Substitutions in a minibinder against the MmsAB operon regulatory protein

The target is the HTH araC/xylS-type domain of the MmsAB operon regulatory protein from Pseudomonas aeruginosa.

Target sequence: DGLHAYMREHLHARLELERLAAFCNLSKFHFVSRYKAITGRTPIQHFLHLKIEYACQLLDSSDQSVARVGQAVGYDDSYYFSRLFSKVMGLSPSAYRQR

Starting binder sequence: NNMSKEEKEDLVAKIYLYVELVAIDYELRGLEGSDTYKAAKRIKKLAEEGKLDETIREFKEFKKKQ

The predicted pose of the binder on its target:
Amino acid sequence: DGLHAYMREHLHARLELERLAAFCNLSKFHFVSRYKAITGRTPIQHFLHLKIEYACQLLDSSDQSVARVGQAVGYDDSYYFSRLFSKVMGLSPSAYRQR
Amino acid sequence: NNMSKEEKEDLVAKIYLYVELVAIDYELRGLEGSDTYKAAKRIKKLAEEGKLDETIREFKEFKKKQ
């Protein structure tokens, strides 16, 4: 739960390996494996999904540009953000908005 | 060699998260053909298979090339 609260508070930032390692150290070595077994995702995958869920909310609730939405979830490079979005959602941010 | 199993498991958990992030980053950049990506994916698989010593050895080689 602390990890998920941390994730939700930091959606605007890129994942920092040092911070994830700190959470992993607190939870022991089996945490990643157990987390995936329970949730279907690694902690990193889950964090990325949360970012994209928030991005979808922004795309649905505002007329912000794709670039601005990407920045809100921690990506200054809109091409990089669009590829991440497509990897998670199966379609581009622009296509998602037009649906 | 001189690490306990628990210490190796802790290290492998950190390695796993690291190489997963590398692999995702390279996928997003379109670099799946790179040696770095292939090495990251191999190390990730070794960790998932519980091959602690192999994972650590491969990761040390991975970091030397960085």

All structures and binding outcomes here are computed predictions, and none has been measured in an experiment.

Trial 1 makes E9K and I24F in helix 1 of the starting binder, which has no reliable placement on the target and so no assignable contacts. Predicted binding is weaker. The variant cannot be placed either, leaving the effects of the charge reversal and the aromatic ring unexplained.

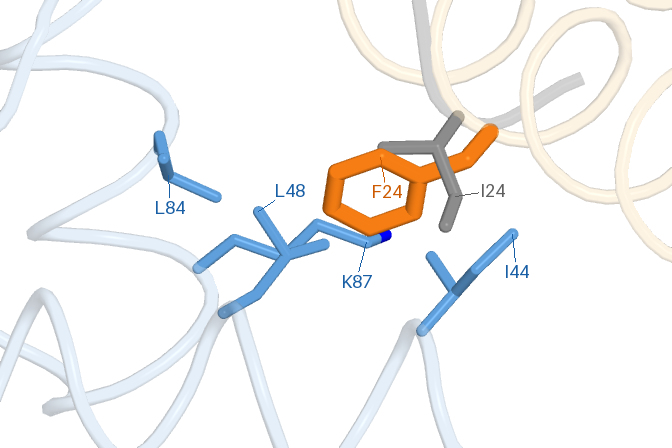
Binder I24F near target I44, L48, L84 and K87, with the old side chain gray, the new one orange and target residues blue. In every panel, a dashed line is a polar contact in that particular model; the text counts only contacts that most of the models share.

Trial 2 gives the starting binder L28D in helix 1 and G30I in the following loop. The pair weakens predicted binding. With the binder's position still uncertain, no contacts account for the result.

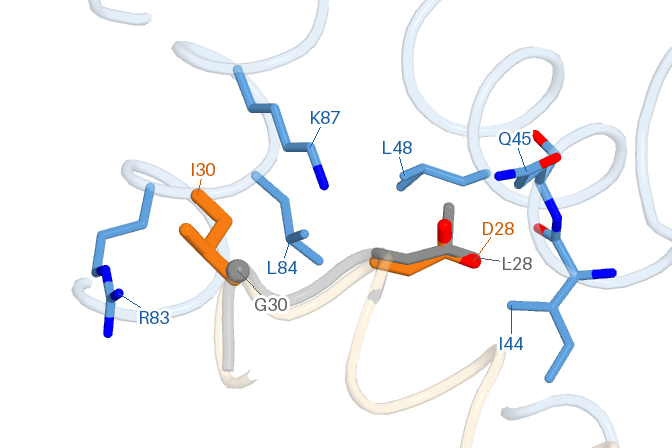
Binder L28D and G30I near target I44, L48, R83 and L84, with the old binder overlaid on the new pose.

Trial 3 places two beta-branched side chains in helix 1 of the starting binder, through A13I and L17I. Predicted binding is again weaker, and there is no dependable interface to show why.

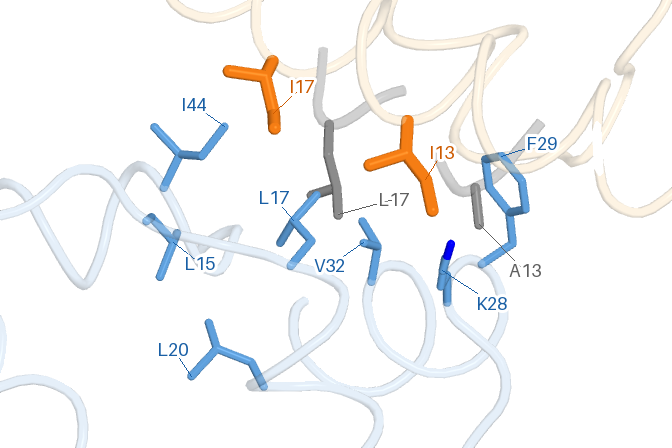
Binder A13I and L17I near target L15, L17, K28, F29 and I44.

Trial 4 makes K14D and L28I in the same helix of the starting binder. Predicted binding is much stronger, and this becomes the best design so far. The binder now has a defined position: its D14 forms a salt bridge with target K28, while its I28 rests against target Y80, R83 and L84, with a backbone hydrogen bond to R83. Charge pairing and hydrophobic packing plausibly anchor the helix at two distant points, though their contributions are not separated.

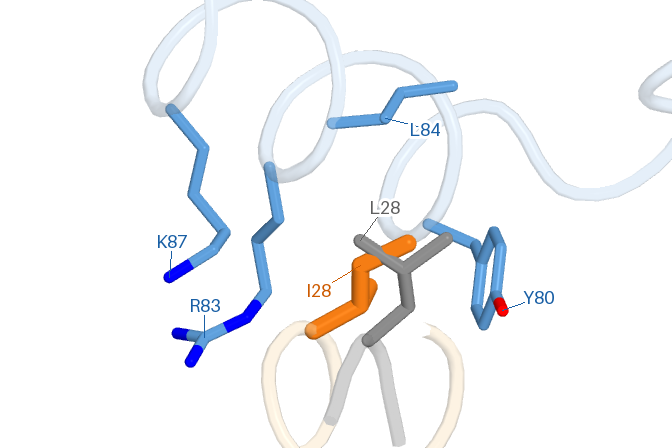
Binder L28I beside target Y80, R83, L84 and K87.

Trial 5 combines D10S and E20D. Binder D10 has a salt bridge to target K28, and binder E20 hydrogen bonds to target T42 and Q45 while touching T42 and I44. The result is weaker predicted binding, so neither is kept. S10 only grazes target K28, and D20 retains just T42. The lost polar contacts may be responsible, but binder D14 also ends up near the like charge of target E18, and packing shifts elsewhere.

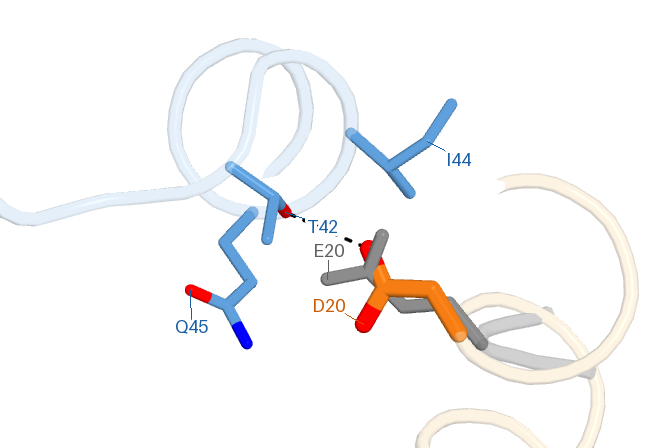
Binder E20D beside target T42, I44 and Q45.

Trial 6 introduces A13L and I28L. Binder A13 lies against target K28 and F29, and binder I28 against target Y80, R83 and L84. Predicted binding is much weaker, and both are dropped. The binder no longer has a reliable placement. Leucine may be too large at position 13, a poorer shape at position 28, or both.

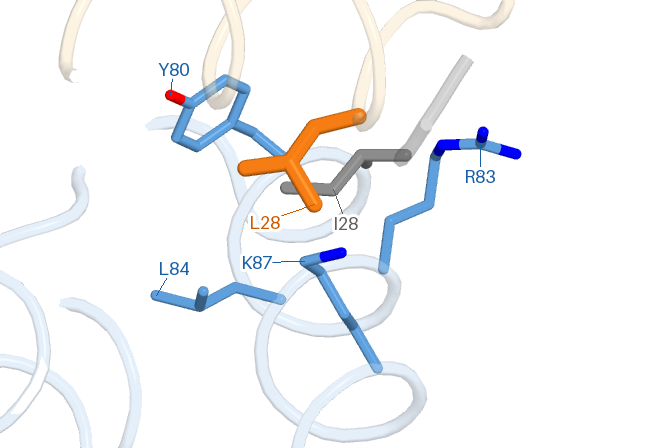
Binder I28L beside target Y80, R83, L84 and K87.

Trial 7 makes E27Y and I28Y, where binder E27 touches target K87 and binder I28 occupies the patch around target Y80. This gives much weaker predicted binding, and the trial 4 design stays. No contacts can be assigned with confidence. Two adjacent aromatic rings might crowd this end of the helix.

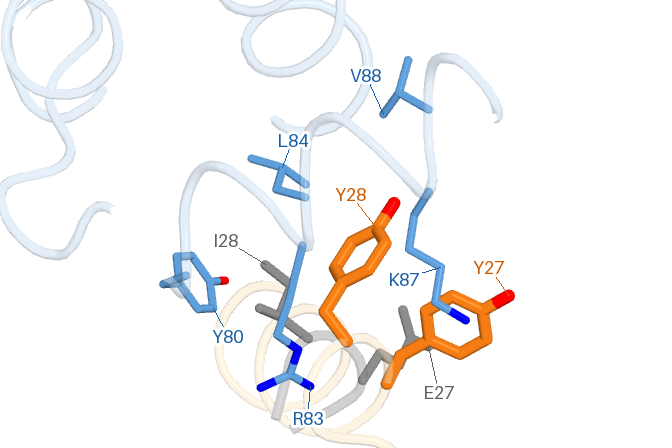
Binder E27Y and I28Y near target Y80, R83, L84, K87 and V88.

Trial 8 applies D10S and D14K to the two binder aspartates that pair with target K28. Predicted binding becomes much weaker, and neither is retained. Both salt bridges disappear: S10 lies against target S27 with a hydrogen bond between their backbones, and K14 hardly reaches target L17. Binder E6 takes over the pairing with K28, while binder E9 and A13 leave target F29. The rearrangement suggests that the aspartates help hold the helix in register.

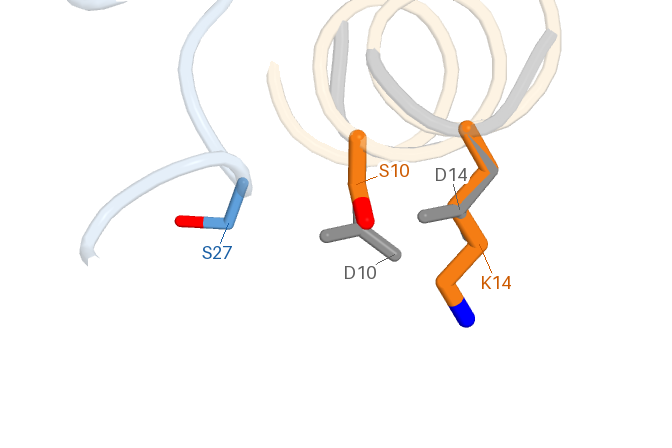
Binder D10S and D14K with target S27, the old binder overlaid on the new pose.

Trial 9 makes E6K and L17W. Binder E6 has no persistent target contact, and binder L17 touches target I44. Predicted binding is stronger, and both substitutions enter the best design so far. W17 spreads across target L15, L17, P43 and I44, although binder V12 loses contact with target F29. Since K6 also finds no lasting partner, the likelier cause is the broad indole ring covering more hydrophobic surface, but this trial does not isolate it.

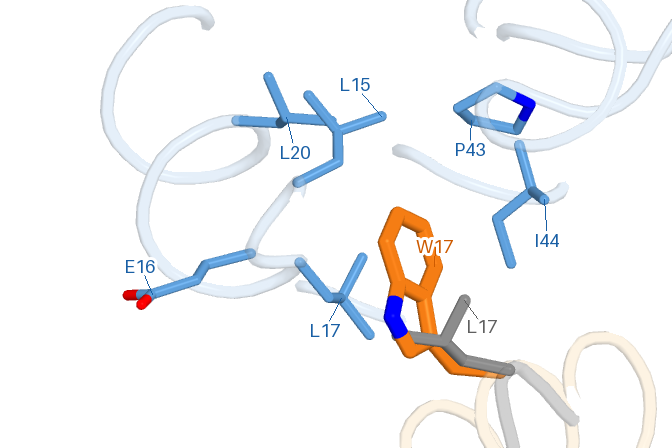
Binder L17W among target L15, E16, L17, L20, P43 and I44.

Trial 10 pairs D10S with W17L. In the best design so far, binder D10 only brushes target K28, and binder W17 covers target L15, L17, P43 and I44. Predicted binding comes out weaker, so both are discarded. S10 is similarly marginal, while the leucine reaches only target I44. Reduced hydrophobic coverage is a likely reason, though binder E27 also loses its contact with target K87.

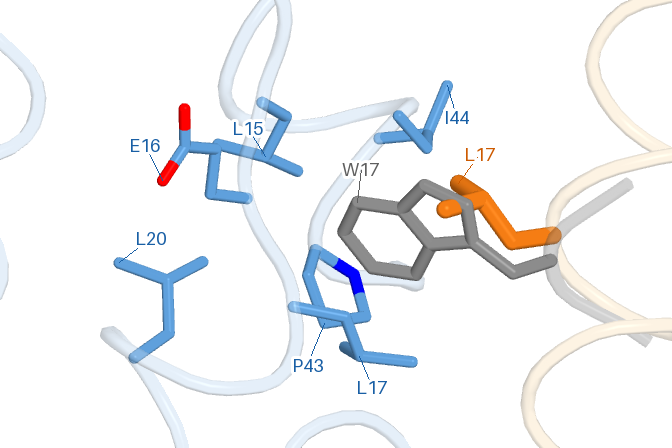
Binder W17L among target L15, E16, L17, L20, P43 and I44.

Trial 11 tests E20F alone. Binder E20 hydrogen bonds to target T42 and sits against T42 and I44. With phenylalanine, predicted binding is much weaker, and the glutamate stays. The binder's placement becomes uncertain. The ring cannot supply a side-chain hydrogen bond and may also be too bulky here.

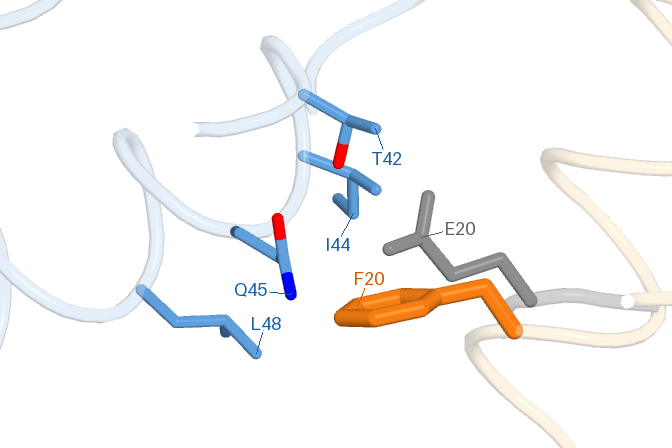
Binder E20F near target T42, I44, Q45 and L48.

Trial 12 makes the single substitution W17I at the binder residue spanning target L15, L17, P43 and I44. Predicted binding is much weaker, so tryptophan is retained. Isoleucine keeps target L17 and I44 but misses L15 and P43, and binder E20 trades contact with target I44 for a hydrogen bond to Q45. This isolates the value of W17 over isoleucine and suggests that reach matters as well as hydrophobicity.

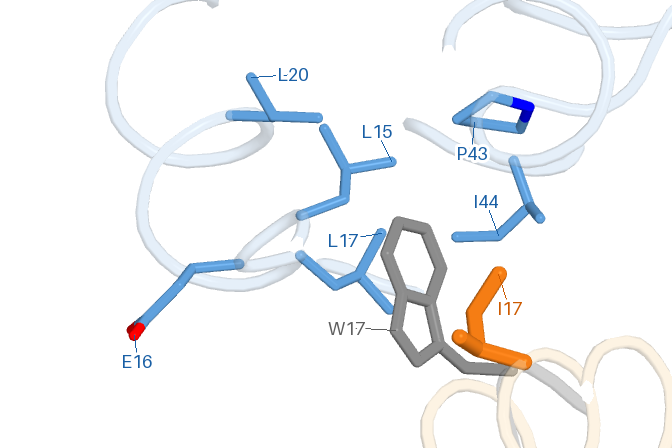
Binder W17I among target L15, E16, L17, L20, P43 and I44.

Trial 13 combines I28D with L52M in helix 3. Binder I28 contacts target Y80 and L84, and binder L52 contacts target F29. The pair makes predicted binding much weaker and is set aside. M52 still meets F29. D28 keeps the backbone hydrogen bond to target R83 and adds a hydrogen bond to Y80 and a salt bridge to K87, but loses L84. Binder I24 and D25 also leave target L48 and Y80, respectively. The new polar contacts probably do not repay the lost packing and the cost of partly burying a charge.

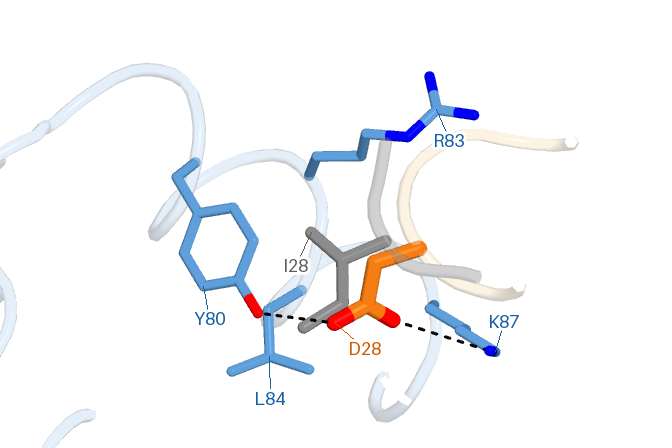
Binder I28D beside target Y80, R83, L84 and K87.

Trial 14 makes E20D by itself, shortening the binder side chain that meets target T42 and I44. Predicted binding is stronger, making this the best design so far. D20 preserves both contacts and the hydrogen bond to T42. Binder V12, W17 and I24 gain contacts with target F29, L20 and I44, respectively, so the shorter acid may let the helix settle closer. Trial 5 included the same substitution, but with D10S and without W17 or K6, which may explain the different outcome.

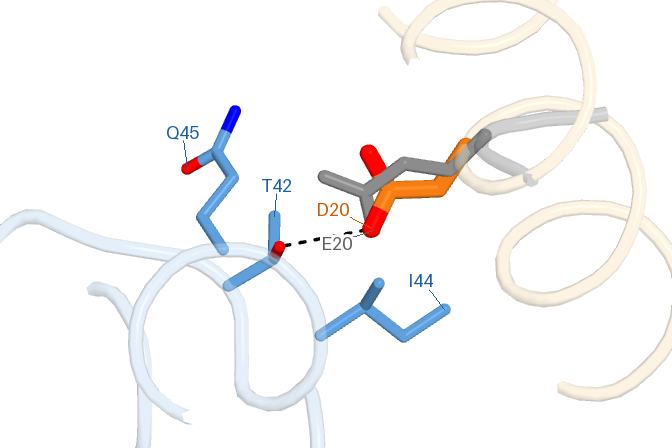
Binder E20D beside target T42, I44 and Q45.

Trial 15 makes D25I in helix 1 and E48D in helix 2. Binder D25 touches and hydrogen bonds to target Y80, and binder E48 forms a salt bridge with target K36. Predicted binding is much weaker, and neither is kept. D48 maintains the salt bridge, but I25 scarcely meets Y80. Binder R29 also loses target Y80, and binder D20 loses target I44. The contacts point to disruption around Y80, although a cost from E48D cannot be excluded.

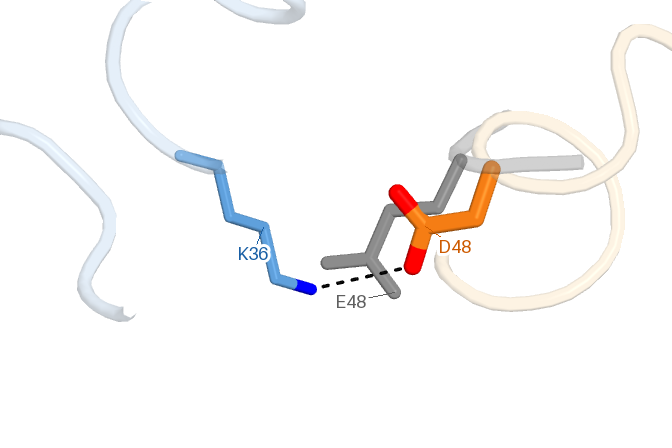
Binder E48D beside target K36.

The best design overall comes from trial 14. It carries E6K, K14D, L17W, E20D and L28I, and its predicted binding is much stronger than that of the starting binder.

Final binder sequence: NNMSKKEKEDLVADIYWYVDLVAIDYEIRGLEGSDTYKAAKRIKKLAEEGKLDETIREFKEFKKKQ

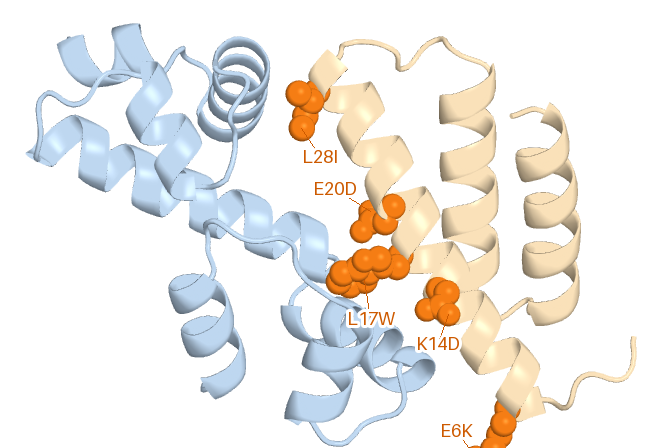
The whole final complex, with the target pale blue, the binder pale orange and side chains that differ from the start as orange spheres.

The predictions favor an interface carried mainly by binder helix 1, with two hydrophobic anchors: a broad aromatic, tryptophan, at position 17 for target L15, L17, L20, P43 and I44, and isoleucine at position 28 for target Y80, R83 and L84. Between them, binder L21 and I24 cover target I44. Acids are favored at binder positions 10 and 14 to pair with target K28, and aspartates at 20 and 25 to hydrogen bond with target T42 and Y80. The small binder A13 fits against target K28 and F29, while binder E48 and L52 add contacts to target K36 and F29 from the other helices.

The predictions argue against smaller aliphatic residues at binder position 17, phenylalanine at 20, and leucine, tyrosine or aspartate at 28. They also discourage enlarging position 13, placing isoleucine at 25, and removing the acids that face target K28. Only positions 17 and 20 are tested by single substitutions, so the other preferences are less certain.